Mutating a minibinder against a PemK/MazF family toxin

The target is a PemK/MazF family toxin from a type II toxin-antitoxin system of Paenibacillus.

Target sequence: MNILTDIKRGQVYYADLGTIPDIKKSSVQRGVRPVVIISNDINNKYSPTVNIVPLSTSQKKSMPMHVHLSKDLVGLDYDSIALCEQTSVLDKSSLSQHIITLGSDTMSKIENCIMMQYSIGI

Starting minibinder: DEEDRELEARVAEVAAAAAAADSSEEKAVYYFELMSLVFQLIRRLKKNGVKTPEDKKYLKYLRKLFREFQRRYMKYLAEQ

In silico complex, binder last:
């Protein structure tokens, strides 16, 4: 039985980001990946969609905008990076397994990078 | 206020480190830190209220600085 849990800001889920047919390489995160829920909890309760930041393993080209997530500190299987410049929207139906919930310190780092990326508060 | 002075001193320190850095990778890291420090200054100014002409001039200066540091960050990030 698929147990529908309340989706909350800071939770990490596996999500199907789809594929984009591109003969050339793409910098945009694709496929089934962990994602962090960044939308507020009123949206998360009532909207059919959520906003996310994808995670990738740390072997991807690292940039200072990426927030590093130590597997031991956050409870992931692999050291990961949050790709804060690649915010996106997903249908809730694209989410599957709840993996972990990030702590407030980690979420604050992600929020600051997003704000700078979007010129929010500037 | 004391925290603003500390942040401004930190900007100067990191800017000197960026100027002294030998590689594009190091410069990119320093210019991202500079962006972040200026962002904190902007947020603190706006939290306190932008009321006087002096506040408005300072905000305009900080915004220019943020854009310049971001421009340099993107430049050196691309050179890797």
């Amino acid at each position: 039985m698929n147990i529908l849990t309340d989706i909350k800001r800071g939770q990490v889920y596996y999500a199907d980001l789809g594929t984009i047919p591109d003969i050339k390489k793409s910098s945009v995160q694709r496929g089934v990946r962990p994602v962090v829920i960044i939308s507020n909890d009123i949206n998360n309760k009532y909207s059919p969609t959520v906003n996310i930041v994808p995670l990738s393993t740390s072997q991807k080209k690292s940039m200072p905008m990426h927030v590093h997530l130590s597997k031991d500190l956050v409870g992931l299987d692999y050291d990961s990076i949050a790709l804060c410049e690649q915010t996106s929207v997903l249908d809730k139906s694209s989410l599957s397994q709840h993996i972990i919930t990030l702590g407030s310190d980690t979420m604050s780092k992600i929020e600051n990078c997003i704000m700078m990326q979007y010129s929010i508060g500037i | 206020d004391e925290e603003d002075r500390e942040l401004e001193a930190r900007v100067a320190e990191v800017a000197a480190a960026a100027a002294a850095a030998d590689s594009s990778e190091e410069k990119a890291v320093y210019y991202f830190e500079l962006m972040s420090l200026v962002f904190q200054l902007i947020r603190r100014l706006k939290k306190n209220g932008v009321k006087t002409p002096e506040d408005k001039k300072y905000l305009k200066y900080l915004r220019k600085l943020f854009r310049e540091f971001q421009r340099r960050y993107m430049k050196y990030l691309a050179e890797q």

All structures and effects described here are predictions from a model, and none has been tested in an experiment.

With Ala28→Met, in the binder's second helix, the predicted affinity stays about where it was. Alanine only grazes the target's Pro64, while the longer methionine rests against its ring. That extra nonpolar contact brings no clear benefit alone, so the starting design remains the parent sequence, on which the next mutant is built.

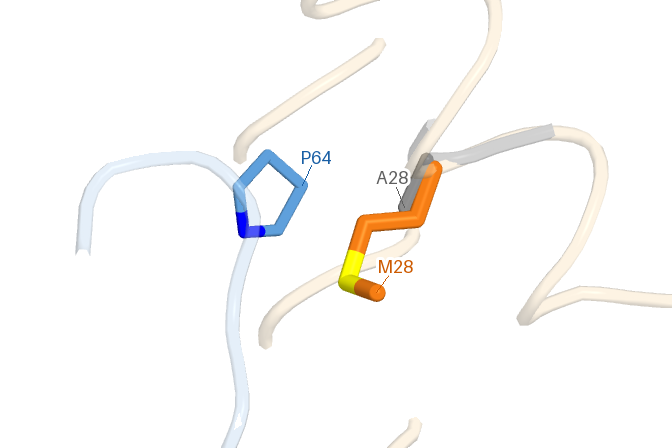
Ala28→Met beside the target's Pro64, with the old side chain in gray, the new one in orange and the target in blue. Dashes in these pictures mark polar contacts in a single prediction; a bond that most other predictions lack is treated as absent in the text.

Once Glu25→Tyr/Ala28→Met is made, the modelled interaction is strengthened, and this mutant becomes the parent sequence. Glu25, also in helix 2, has no steady partner, but tyrosine lies against the target's Lys61 and Ser62 and hydrogen-bonds to the Ser62 backbone. Met28 covers the target's Met63 and Pro64, while the binder's Leu77 loses its hold on Met63. Since Met28 alone changes little, the tyrosine probably supplies the gain, possibly with its help.

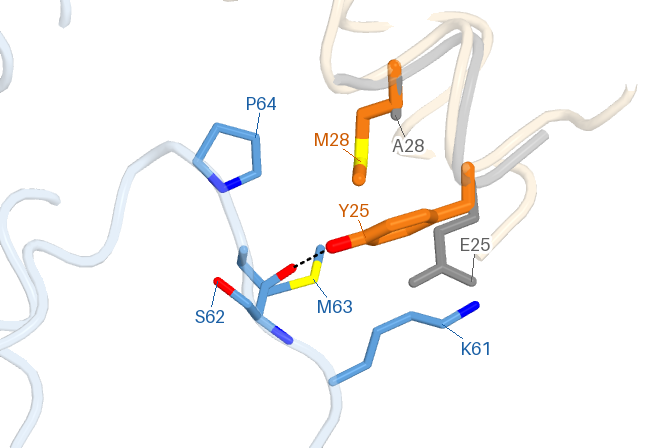
Glu25→Tyr/Ala28→Met beside the target's Lys61, Ser62, Met63 and Pro64.

As for Tyr25→Phe/Arg43→Trp/Arg63→Met, predicted binding suffers. Phe25 lacks the hydroxyl and loses the bond to the target's Ser62, and methionine at binder position 63, in helix 3, loses arginine's bond to the target's Ile122 backbone. Trp43, in helix 2, trades the target's Asn112 and Met115 for Ile120 and Gly121. The lost bonds may outweigh the new contacts, though no mutation can be singled out.

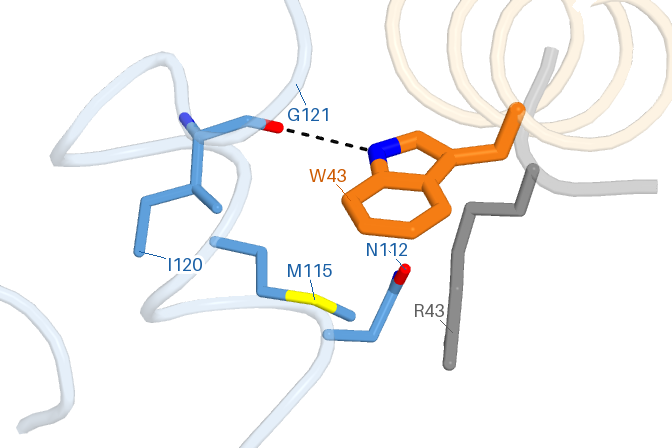
Arg43→Trp with the target's Asn112, Met115, Ile120 and Gly121.

Next comes Gln80→Asp, at the binder's tail, and the mutant is predicted to bind more loosely than the parent sequence. Aspartate forms a salt bridge with the target's Lys61 but gives up glutamine's contact with the target's Met63. A charge pair at a flexible chain end may be worth less than the packing it replaces.

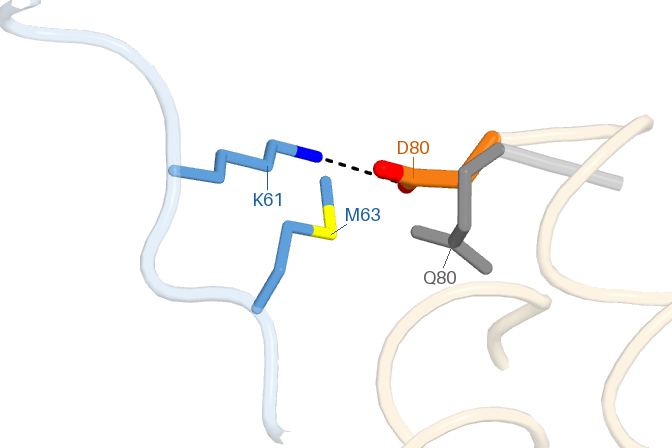
Gln80→Asp near the target's Lys61 and Met63.

After Phe66→Leu/Leu77→Phe, both in helix 3, the binder shows a loss in computed affinity. Phe66 sits against the target's Met116 and Ile122, whereas the smaller leucine hardly reaches Ile122, and the binder's Arg63 stops packing there too. Phe77 gains contact with the target's Met63, apparently too little to compensate.

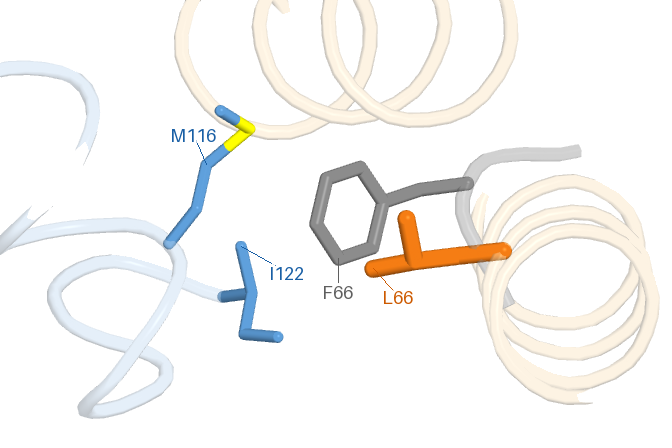
Phe66→Leu with the target's Met116 and Ile122.

With Tyr25→Asp/Phe39→Tyr/Gln80→Phe, the predicted affinity falls sharply. The mutant cannot be placed reliably on the target, so only the old contacts offer clues. Phe39, in helix 2, nestles among the target's Asn112, Met115, Met116 and Ile122, a mostly greasy setting where a hydroxyl could be costly. Losing the binder's Tyr25 ring or its Gln80 contact may also matter.

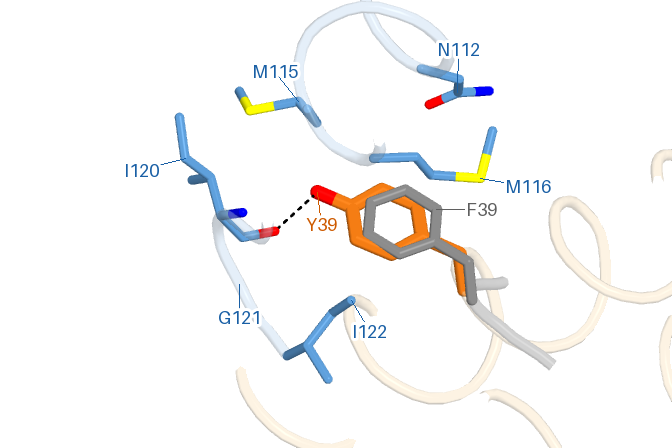
Phe39→Tyr among target residues including Asn112, Met115, Met116 and Ile122.

Once Gln70→Lys is made in helix 3, the computed interaction grows stronger, and the mutation joins the parent sequence. Glutamine has no lasting contact, while lysine hydrogen-bonds to the target's Ser119 and to the backbone of Met116 and Gln117. These lie at the end of a target helix, where exposed carbonyl oxygens should welcome a positively charged amino group.

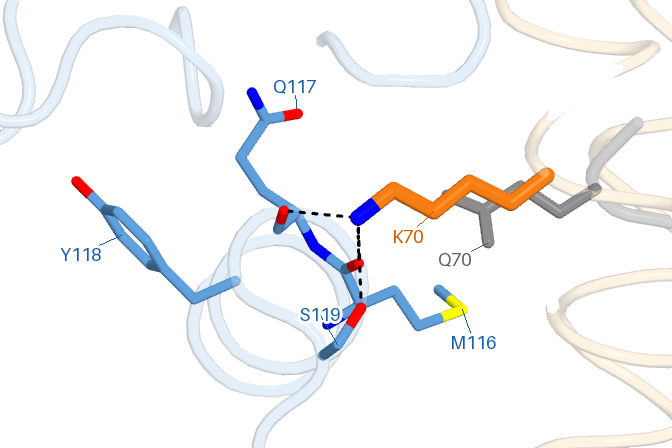
Gln70→Lys beside the target's Met116, Gln117, Tyr118 and Ser119.

In the case of Lys70→Arg, binding is expected to weaken. Arginine keeps the charge and the bond to the target's Ser119 but loses the backbone bonds to Met116 and Gln117. Charge alone seems insufficient, and lysine's compact tip probably fits better than a broad, flat guanidinium group.

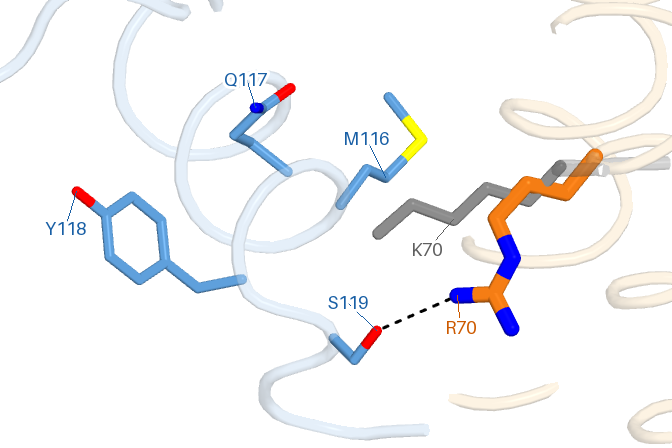
Lys70→Arg beside the target's Met116 through Ser119.

The next mutant is Tyr25→Asp/Ile42→Met, modelled as a far looser binder than the parent sequence. Asp25 merely brushes the target's Lys61, without tyrosine's packing or its bond to Ser62, and Met42, in helix 2, drops isoleucine's contact with the target's Ile122. The binder's Lys46 shifts its backbone bond from Ile122 to the neighboring Gly121, and its Met35 and Lys70 both let go of the target's Met116. The damage thus appears to spread beyond the mutated sites.

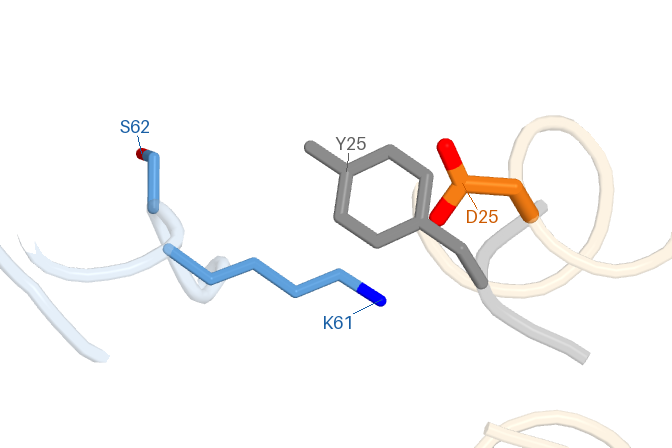
Tyr25→Asp with the target's Lys61 and Ser62.

After Met28→Leu/Leu77→Gln, predicted affinity is on a par with that of the parent sequence, which is kept. Leu28 covers the target's Met63 and Pro64 as methionine does, and binder position 77 only skims Met63 with either side chain. Preserved contacts plausibly explain the tie.

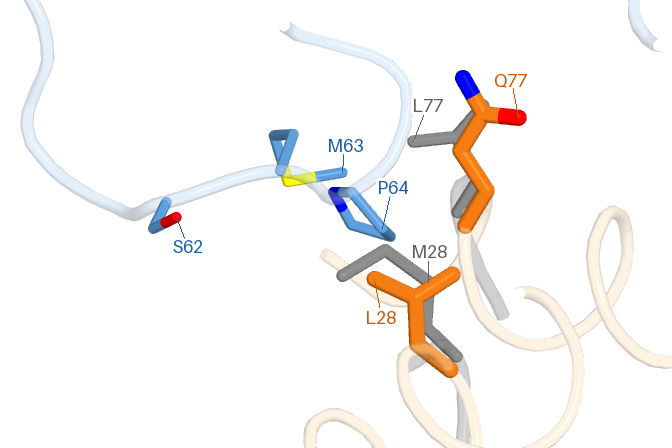
Met28→Leu/Leu77→Gln around the target's Ser62, Met63 and Pro64.

With Tyr25→Asp/Arg63→Phe/Lys70→Gln, computed affinity drops steeply, and no trustworthy arrangement of the complex emerges. Each replaced side chain bonds to the target's backbone: Tyr25 at Ser62, Arg63 at Ile122, and Lys70 at Met116 and Gln117. Removing them together probably strips anchors from both ends of the interface.

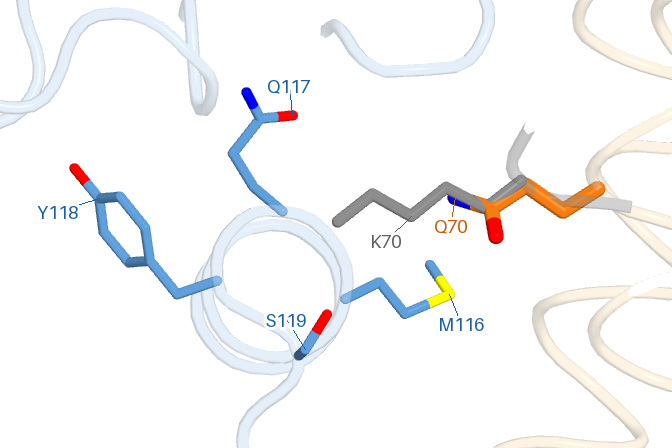
Lys70→Gln with the target's Met116 through Ser119.

Once Phe32→Met/Ser36→Ile is made in helix 2, the predicted interaction is badly undermined, leaving the binder's placement uncertain. In the parent sequence, Phe32 bridges the target's Pro64, Met65 and Met116, and the small Ser36 fits against that same Met116. Losing the ring, crowding the serine's space with a branched side chain, or both could be responsible.

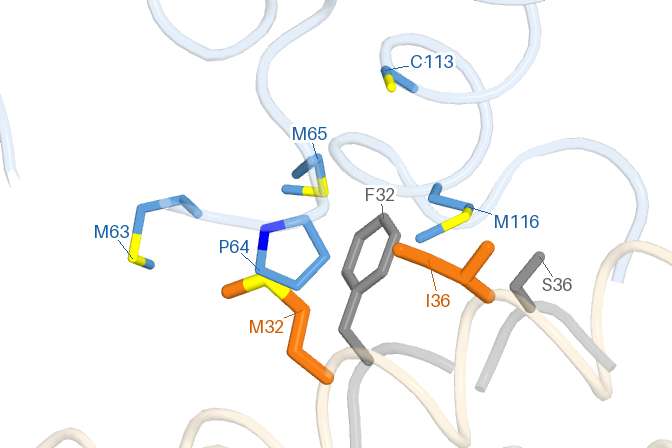
Phe32→Met/Ser36→Ile with target residues including Pro64, Met65 and Met116.

Turning to Phe66→Trp/Tyr73→Met, modelled binding suffers greatly, with no dependable structure to inspect. Tryptophan may be too bulky for the spot Phe66 fills against the target's Met116 and Ile122. The binder's Tyr73, further along helix 3, only lightly meets the target's Pro64 and Met65, but its replacement could contribute.

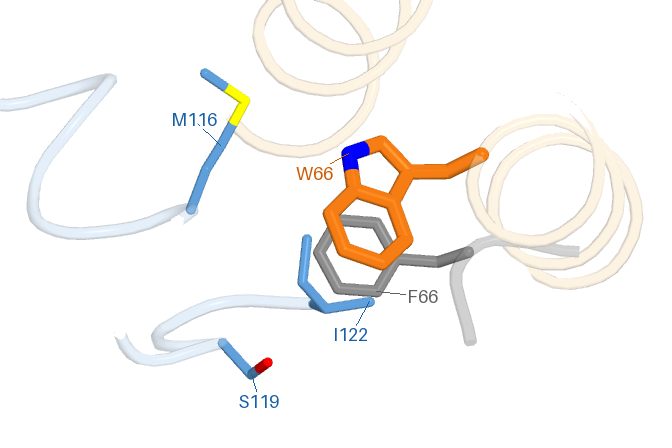
Phe66→Trp beside the target's Met116, Ser119 and Ile122.

Now Val29→Asn, in helix 2, is evaluated, and the mutant is predicted to bind about as tightly as the parent sequence. Either side chain scarcely reaches the target's Pro64, suggesting a peripheral position. The binder's Tyr73 settles against that proline without clear benefit, and the mutation is not carried forward.

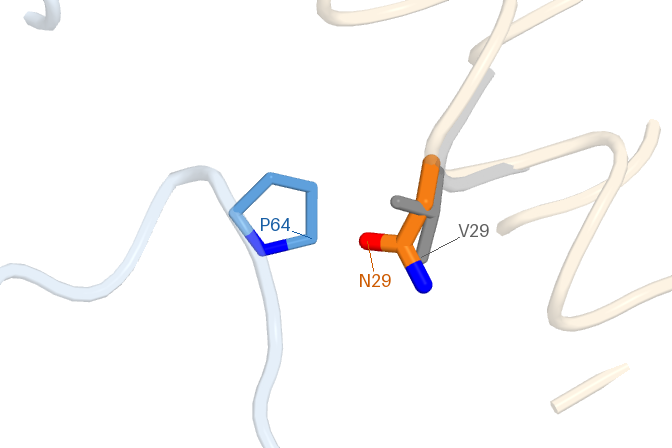
Val29→Asn near the target's Pro64.

After Arg43→Ser/Phe66→Gln/Lys70→His, the binder shows a large loss in expected affinity and has no well-defined position on the target. Serine is probably too short to reach the target's Met115 as Arg43 does, glutamine puts a polar group in Phe66's hydrophobic site, and histidine is unlikely to reproduce Lys70's bonds. Their shares of the loss cannot be separated.

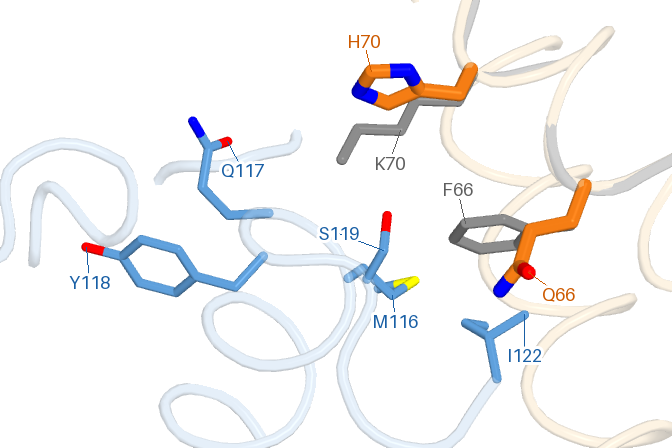
Phe66→Gln/Lys70→His laid onto the parent sequence's pose, with the target's Met116 through Ser119 and Ile122.

With Phe66→His alone, predicted affinity falls a long way. Histidine still meets the target's Ile122 but no longer its Met116. The binder's Lys70 also loses its bonds to the target's backbone, and its Gln80 leaves the target's Met63. A smaller, more polar ring seems inadequate here, perhaps because phenylalanine also holds helix 3 where Lys70 can bond.

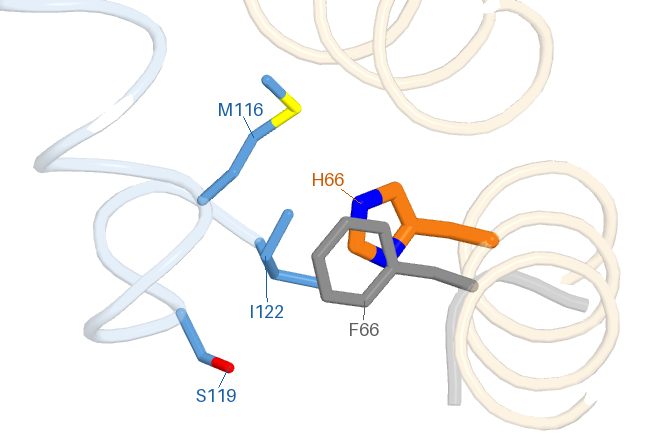
Phe66→His with the target's Met116, Ser119 and Ile122.

Once Glu13→Ala/Arg43→Lys/Arg67→Phe is made, the modelled interaction is strengthened, and all three mutations are kept. Arg67, in helix 3, has no stable contact, whereas phenylalanine lies against the target's Ser119 and Ile122. Lys43 exchanges contact with the target's Met115 for a hydrogen bond to Asn112, and the binder's Lys46 adds a bond to the target's Gly121 backbone. Position 13, in helix 1, makes no steady contact either way. The new packing and bonds are plausible causes, but no mutant separates them.

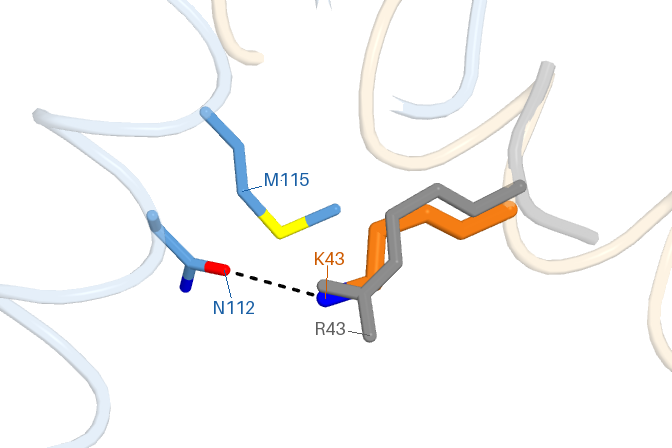
Arg43→Lys with the target's Asn112 and Met115.

That last mutant is the best design overall, predicted to bind far better than the start. It carries Glu13→Ala/Glu25→Tyr/Ala28→Met/Arg43→Lys/Arg67→Phe/Gln70→Lys.

Final sequence: DEEDRELEARVAAVAAAAAAADSSYEKMVYYFELMSLVFQLIKRLKKNGVKTPEDKKYLKYLRKLFFEFKRRYMKYLAEQ

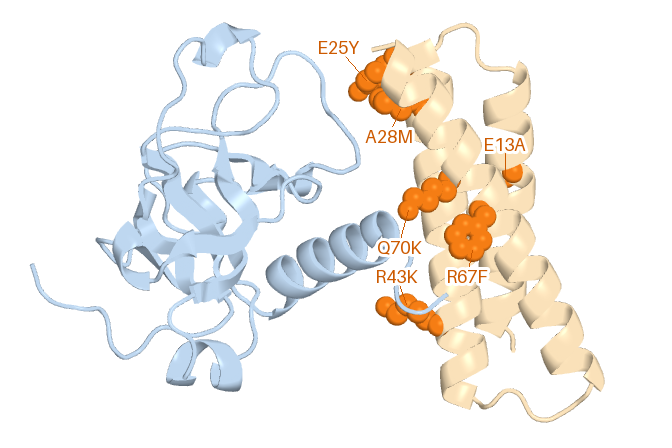
The final complex, with the target in pale blue, the binder in pale orange and side chains that differ from the start as orange spheres.

Against this target, the predictions favor a hydrophobic center, with the binder's Phe32, Met35, Phe39, Ile42, Phe66 and Phe67, alongside the small Ser36, covering the target's Met115, Met116 and Ile122. Around it, they favor hydrogen-bond donors that reach the target's backbone: lysine specifically at binder position 70, with Lys46 and Arg63 holding the target's tail. The binder's Lys43 adds a bond to the target's Asn112. The target's loop from Lys61 to Pro64 is best served by tyrosine at binder position 25 and methionine or leucine at 28, while positions 29 and 77 tolerate the polar residues tried.

The predictions argue most directly against histidine at binder position 66, arginine at 70 and aspartate at 80. More broadly, every mutant that replaces Tyr25, Phe66 or Lys70 is predicted to bind less well, though often with other mutations present, so these are the side chains to preserve first.